The target was an Lrp/AsnC family transcriptional regulator from Desulfovibrionaceae.

Target sequence: MAIIGIILHTLKDKTDEVRAKVEATDDMQVYGLHEEKYLVVVGEMPSETLEKRLEKWEKTDGVLAVYTTYVNVEDEQD

Starting nanobody (VHH), numbered sequentially along the chain: QVQLVESGGGLVQAGGSLRLSCAASGFTSGNAVMHWYRQAPGKEREWVAAINSGTGRTHYADSVKGRFTISRDNAKNTVYLQMNSLKPEDTAVYYCNVDIITPGLDFSDYWGQGTQVTVSA

Co-folded model of the target and the binder:
Amino acid sequence: MAIIGIILHTLKDKTDEVRAKVEATDDMQVYGLHEEKYLVVVGEMPSETLEKRLEKWEKTDGVLAVYTTYVNVEDEQD
Amino acid sequence: QVQLVESGGGLVQAGGSLRLSCAASGFTSGNAVMHWYRQAPGKEREWVAAINSGTGRTHYADSVKGRFTISRDNAKNTVYLQMNSLKPEDTAVYYCNVDIITPGLDFSDYWGQGTQVTVSA
Repeated sequence: MAIIGIILHTLKDKTDEVRAKVEATDDMQVYGLHEEKYLVVVGEMPSETLEKRLEKWEKTDGVLAVYTTYVNVEDEQD
Repeated sequence: QVQLVESGGGLVQAGGSLRLSCAASGFTSGNAVMHWYRQAPGKEREWVAAINSGTGRTHYADSVKGRFTISRDNAKNTVYLQMNSLKPEDTAVYYCNVDIITPGLDFSDYWGQGTQVTVSA
């Protein structure tokens, strides 16, 4: 499982709709909103699914751009 | 410093066409989303169209879909708005706007001064 940070750059009038879609996703969480159009999101997902998940968000209605801010690979167990 | 300069506005009869230009300088375009907005007298500024400089994906307000086309010339760092089948309701000052994310997650936006479009019946 990787932990990823992303910014979803939205149309201002679509931010609430996009936020709701993120919050309906079990493995993603909204951590902030900047200037009514940048959603700060953290997700946890298998690293092999990451590219496809980001592509899905890039094609979501109301999303103008997706920026990956960090990727952290899940550490092994103690 | 970022500068945006709009041009190409004017007076046109209903059903006519205009092409607006937005010449941009002072930033590298790969991480930018460029927009057109418009503001009619007595109304709030309305979003019209956007283009993602990196992917080339375009987006349009419902009121202009099928009539307006946003495009970009990367070599000239210029964004265009081709406006066809113009209606009196399209009369407004048209503004170019750019949203930029820089390294370190600085969020900045910049506006041009606008160009007047007037569509007569």

All structures and effects on binding reported here were computed rather than measured.

## Variant 1: L105G

L105G, in CDR3, greatly worsened predicted affinity relative to the starting design, which remained the incumbent. The leucine had rested against target T69, whereas with glycine the nanobody could not be placed reliably. Glycine removes a hydrophobic side chain and loosens the backbone, and either effect may have unsettled the loop.

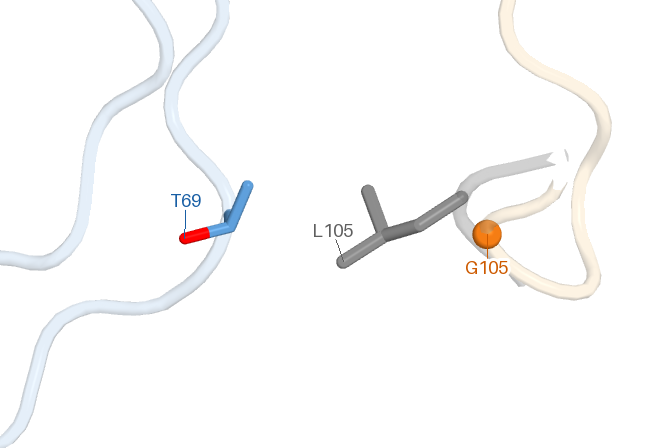
L105G beside target T69, with the old side chain in gray, the new residue in orange and the target in blue. Dashes in these pictures mark polar contacts in a single prediction; the discussion ignores those that don't recur across predictions.

## Variant 2: N52W

The CDR2 variant N52W was predicted to lose affinity. Asparagine had formed a hydrogen bond to the backbone of target L64. Tryptophan instead lay against target E58, A65, V66 and Y67, while binder H59 acquired a bond to the L64 backbone. The broader contact apparently did not replace the fit of a small polar residue.

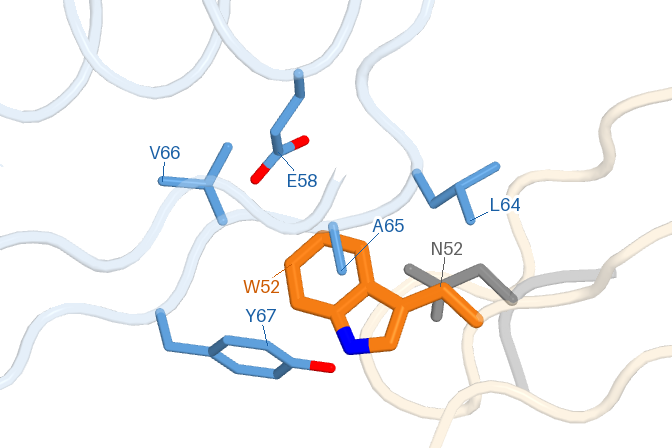
N52W with target E58, L64, A65, V66 and Y67.

## Variant 3: N31R

With N31R, in CDR1, modelled engagement with the target intensified, and this variant became the incumbent. Asparagine had only grazed target Y67. Arginine packed against it and hydrogen-bonded to the backbone of target T68, suggesting that a longer side chain could make better use of this strand.

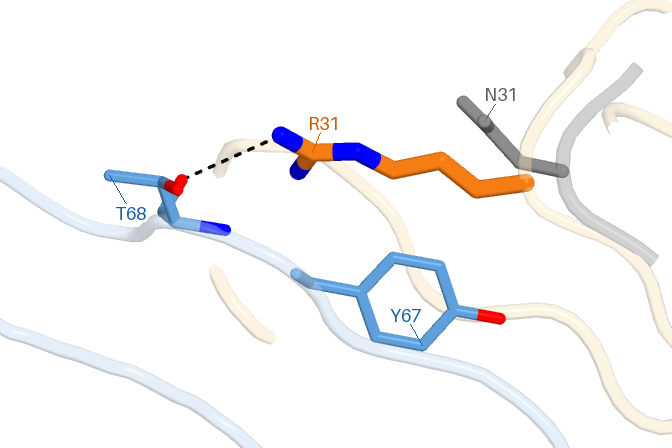
N31R with target Y67 and T68.

## Variant 4: F107W

The CDR3 mutant F107W was expected to bind far less avidly than the incumbent. Both aromatic residues contacted target I7, H34 and Y38. Elsewhere, binder R31 lost its bond to target T68, and binder D109 no longer lay near the like-charged target E35. The larger ring may have shifted the interface, although these changes did not clearly account for so large a penalty.

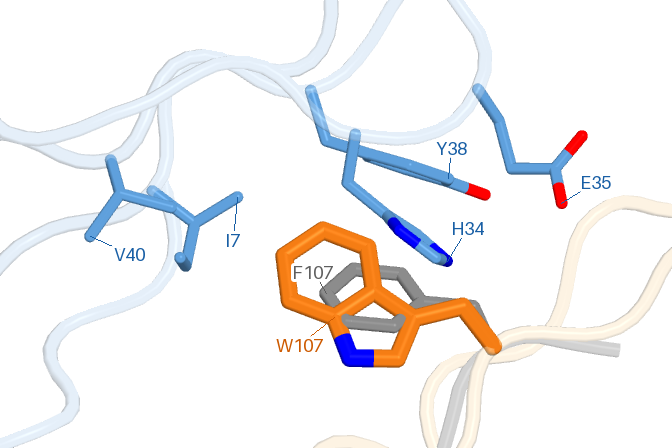
F107W with target I7, H34, E35, Y38 and V40.

## Variant 5: T55P

Given T55P, in CDR2, the model expected diminished binding. Proline turned a marginal contact with target E58 into closer packing, but binder L105 lost its contact with target T69. Constraining the backbone of one loop may have altered how another met the target.

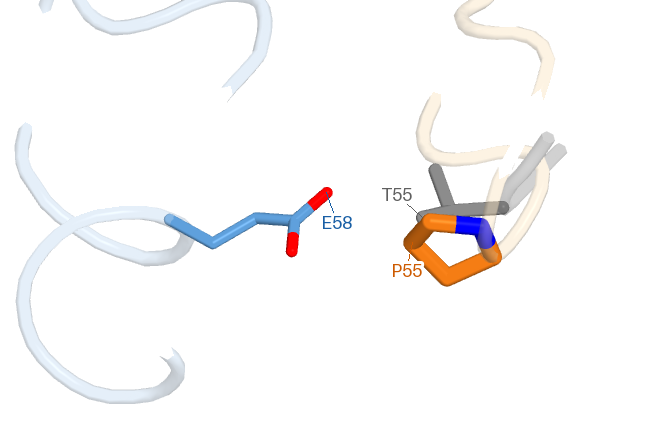
T55P beside target E58.

## Variant 6: V33M

Predicted affinity fell sharply with V33M, in CDR1. Valine had fitted against target H9 and L64, and methionine yielded no dependable model of the complex. The space against these strand residues probably suited a compact, branched side chain and left little room for a longer one.

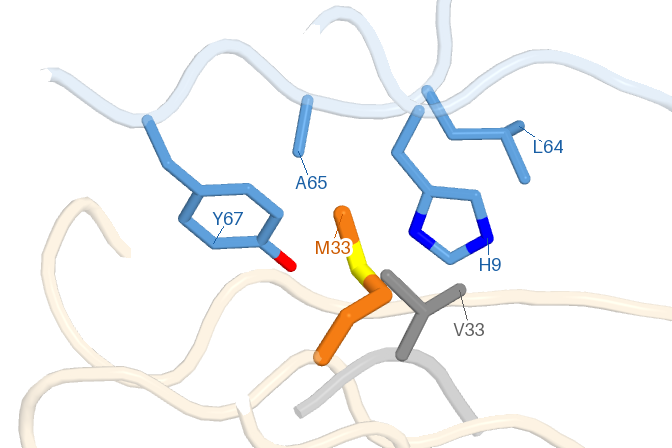
V33M with target H9, L64, A65 and Y67.

## Variant 7: N52H

The N52H variant was predicted to lose much of the incumbent's affinity. With the CDR2 asparagine that bonded to the target L64 backbone replaced, no convincing binding arrangement emerged. Histidine can also form hydrogen bonds, so the size and geometry of asparagine seemed to matter beyond its polarity.

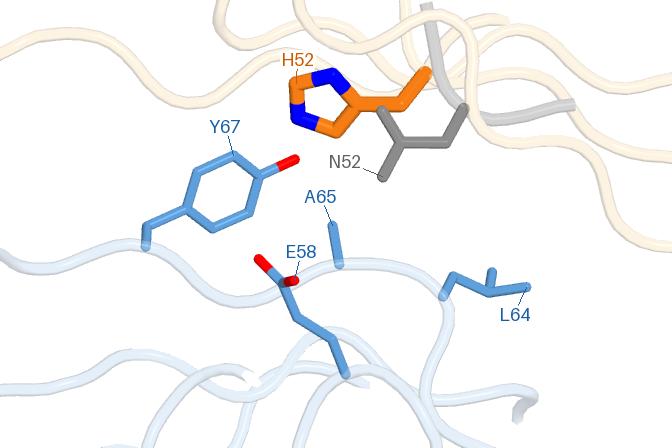
N52H with target E58, L64, A65 and Y67.

## Variant 8: R31L

Modelled engagement remained about steady with R31L, and the incumbent kept its arginine. Leucine preserved the CDR1 packing against target Y67 but gave up the bond to the target T68 backbone. The earlier gain at this position therefore probably owed more to covering the tyrosine than to hydrogen bonding or charge.

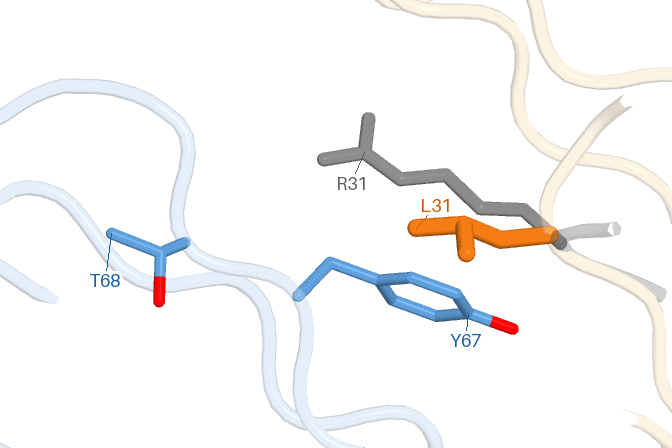
R31L with target Y67 and T68.

## Variant 9: N52R

The N52R mutant was expected to bind much less avidly than the incumbent. Where asparagine had linked CDR2 to the backbone of target L64, arginine left the binding orientation uncertain. Aromatic, polar and charged replacements had all fared worse here, and their greater bulk offered a common explanation.

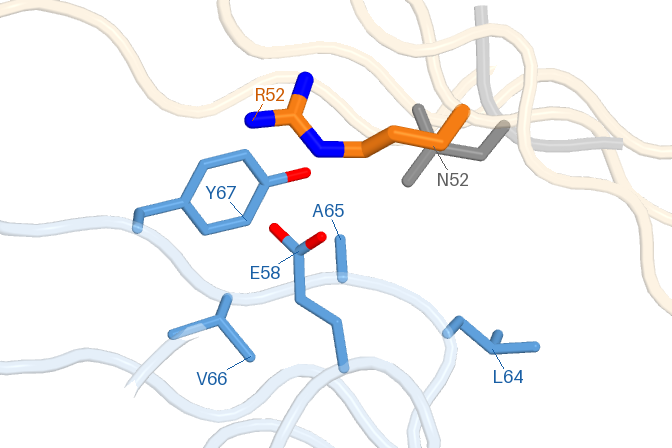
N52R with target E58, L64, A65, V66 and Y67.

## Variant 10: D109S

Given D109S, in CDR3, the model expected improved binding, and the mutation joined N31R in the incumbent. Aspartate had placed a negative charge near target E35, whereas the neutral serine merely brushed target K37. Since little new contact formed, relief of charge repulsion was the likeliest explanation.

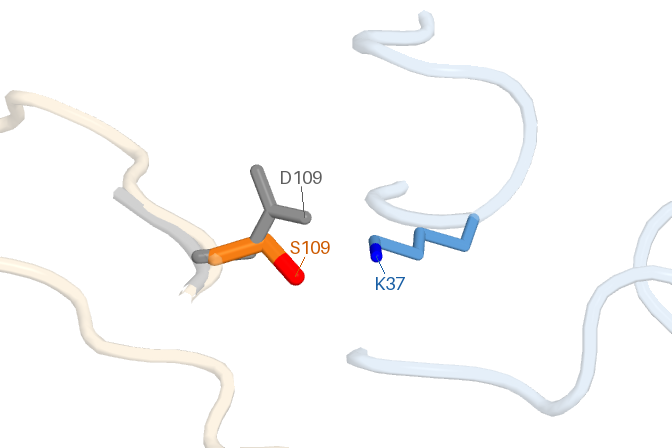
D109S beside target K37.

## Variant 11: D99Y

D99Y, in CDR3, severely worsened predicted affinity. Aspartate had both packed against and hydrogen-bonded to target H9, while forming a salt bridge with target K37. The tyrosine variant could not be positioned with confidence, plausibly because a bulky neutral ring both removed the charge pairing and crowded a polar site.

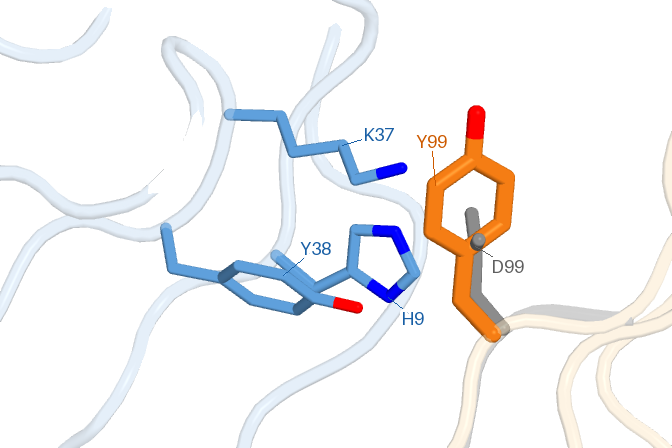
D99Y laid onto the earlier design's pose, with target H9, K37 and Y38.

## Variant 12: I100V

The I100V variant was predicted to keep roughly the incumbent's affinity and was not carried forward. Isoleucine and valine each made only glancing contact with target Y38, so the extra carbon at this CDR3 position appeared to contribute little.

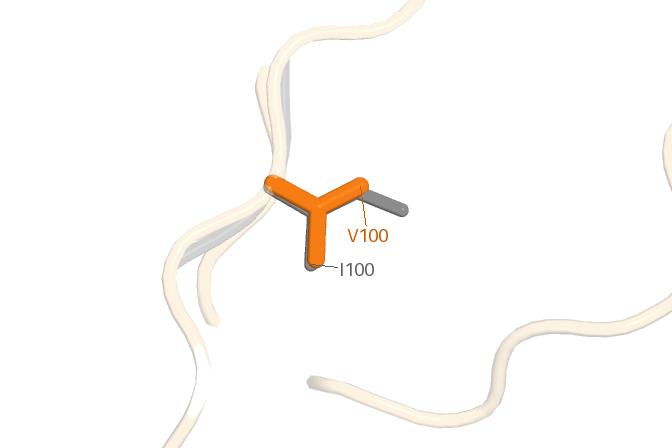
I100V, with no target residue near enough to be drawn.

## Variant 13: T55Y

With T55Y, modelled engagement weakened. Tyrosine pressed against target E58, a helix residue that the CDR2 threonine had scarcely reached. As with proline, closer contact here accompanied a poorer result, which the contacts alone did not explain.

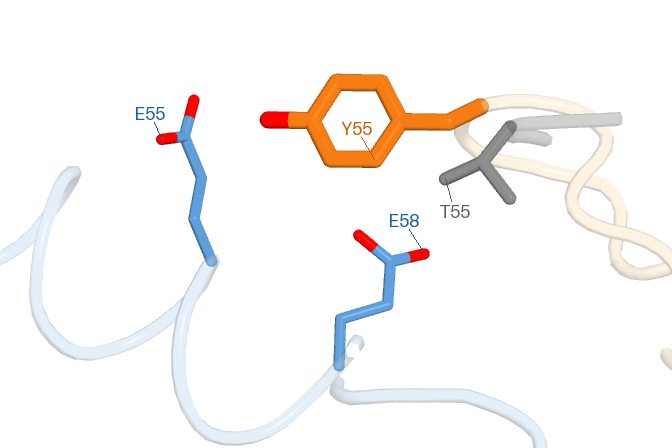
T55Y with target E55 and E58.

## Variant 14: I101Y

The CDR3 mutant I101Y was expected to bind more avidly than the incumbent, and the mutation was retained alongside N31R/D109S. Isoleucine had contacted target I7, Y38 and Y67. Tyrosine kept I7 and Y67 but not Y38, and binder R31 lost its bond to the target T68 backbone. These losses did not explain the gain, though a flat ring may have fitted the remaining aliphatic and aromatic partners better.

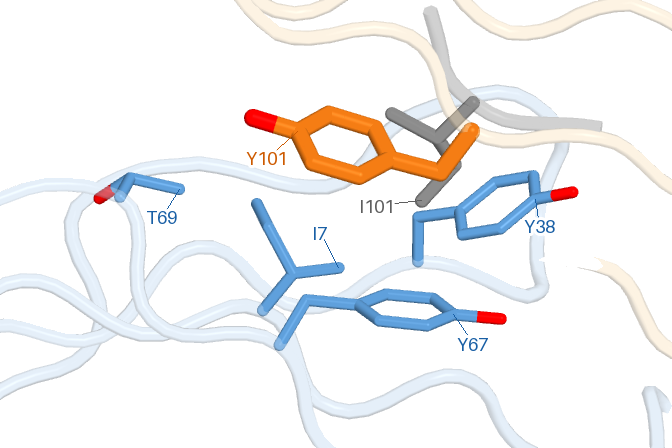
I101Y with target I7, Y38, Y67 and T69.

## Variant 15: F107P

Given F107P, the model expected reduced binding. Phenylalanine had spanned target I7, H34 and Y38, whereas proline reached only Y38. Its small ring was presumably unable to cover this patch and may also have constrained CDR3.

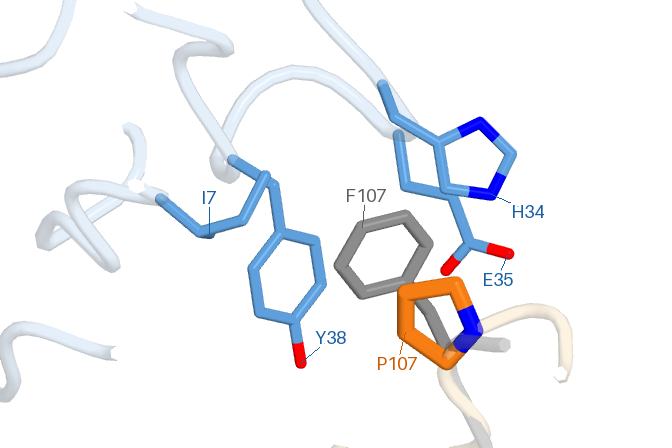
F107P with target I7, H34, E35 and Y38.

## Variant 16: G104I

Predicted affinity declined with G104I, in CDR3. Neither residue touched the target consistently, and binder Y101 even gained a contact with target T69. The contacts thus gave no clear cause, but the loop may have needed a backbone shape that glycine adopts more readily than isoleucine.

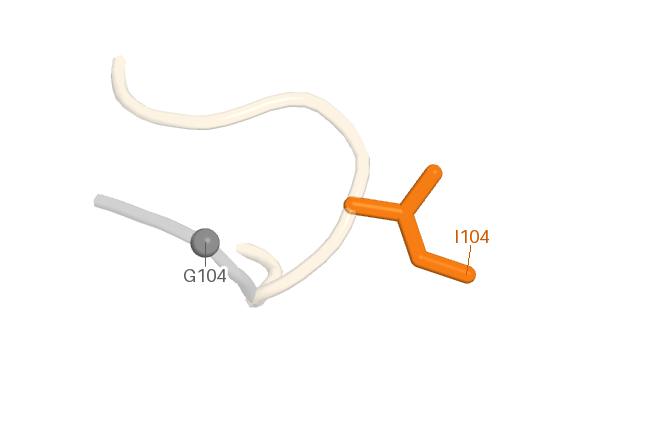
G104I, with the old binder laid onto the new pose and no target residue near enough to be drawn.

## The resulting design and its interface

The best design overall was N31R/I101Y/D109S. Its predicted binding was far better than that of the starting nanobody, and its interface was modelled with confidence.

Final sequence: QVQLVESGGGLVQAGGSLRLSCAASGFTSGRAVMHWYRQAPGKEREWVAAINSGTGRTHYADSVKGRFTISRDNAKNTVYLQMNSLKPEDTAVYYCNVDIYTPGLDFSSYWGQGTQVTVSA

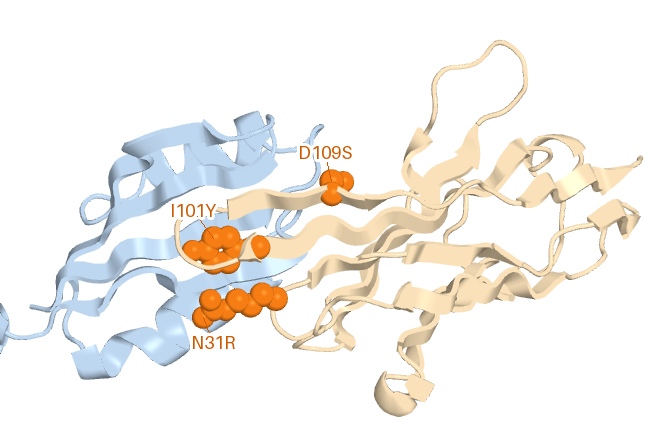
The final complex, with the target in pale blue, the binder in pale orange and the side chains of N31R/I101Y/D109S as orange spheres.

The predictions favored a binder that covered the target's strand residues with nonpolar surface while keeping compact polar anchors. Those anchors were binder N52, bonded to the target L64 backbone, and binder D99, paired with target H9 and K37. Around them, the preferred binder residues were a small valine at 33 against target H9 and L64, arginine or leucine at 31 reaching target Y67, tyrosine at 101 over target I7 and Y67, and phenylalanine at 107 across target I7, H34 and Y38. Leucine was preferred to glycine at 105, where it finally lay against target I7, and neutral serine to aspartate at 109. Binder W47, R57 and H59 contacted target L11, K59 and L64, respectively, but were never varied.

The predictions argued against a negative charge near target E35, larger side chains at binder positions 33, 52, 99 and 107, and the loss of hydrophobic coverage at 105 or 107. They also favored leaving binder T55 and G104 in place, since the replacements tried there added contacts yet weakened modelled binding.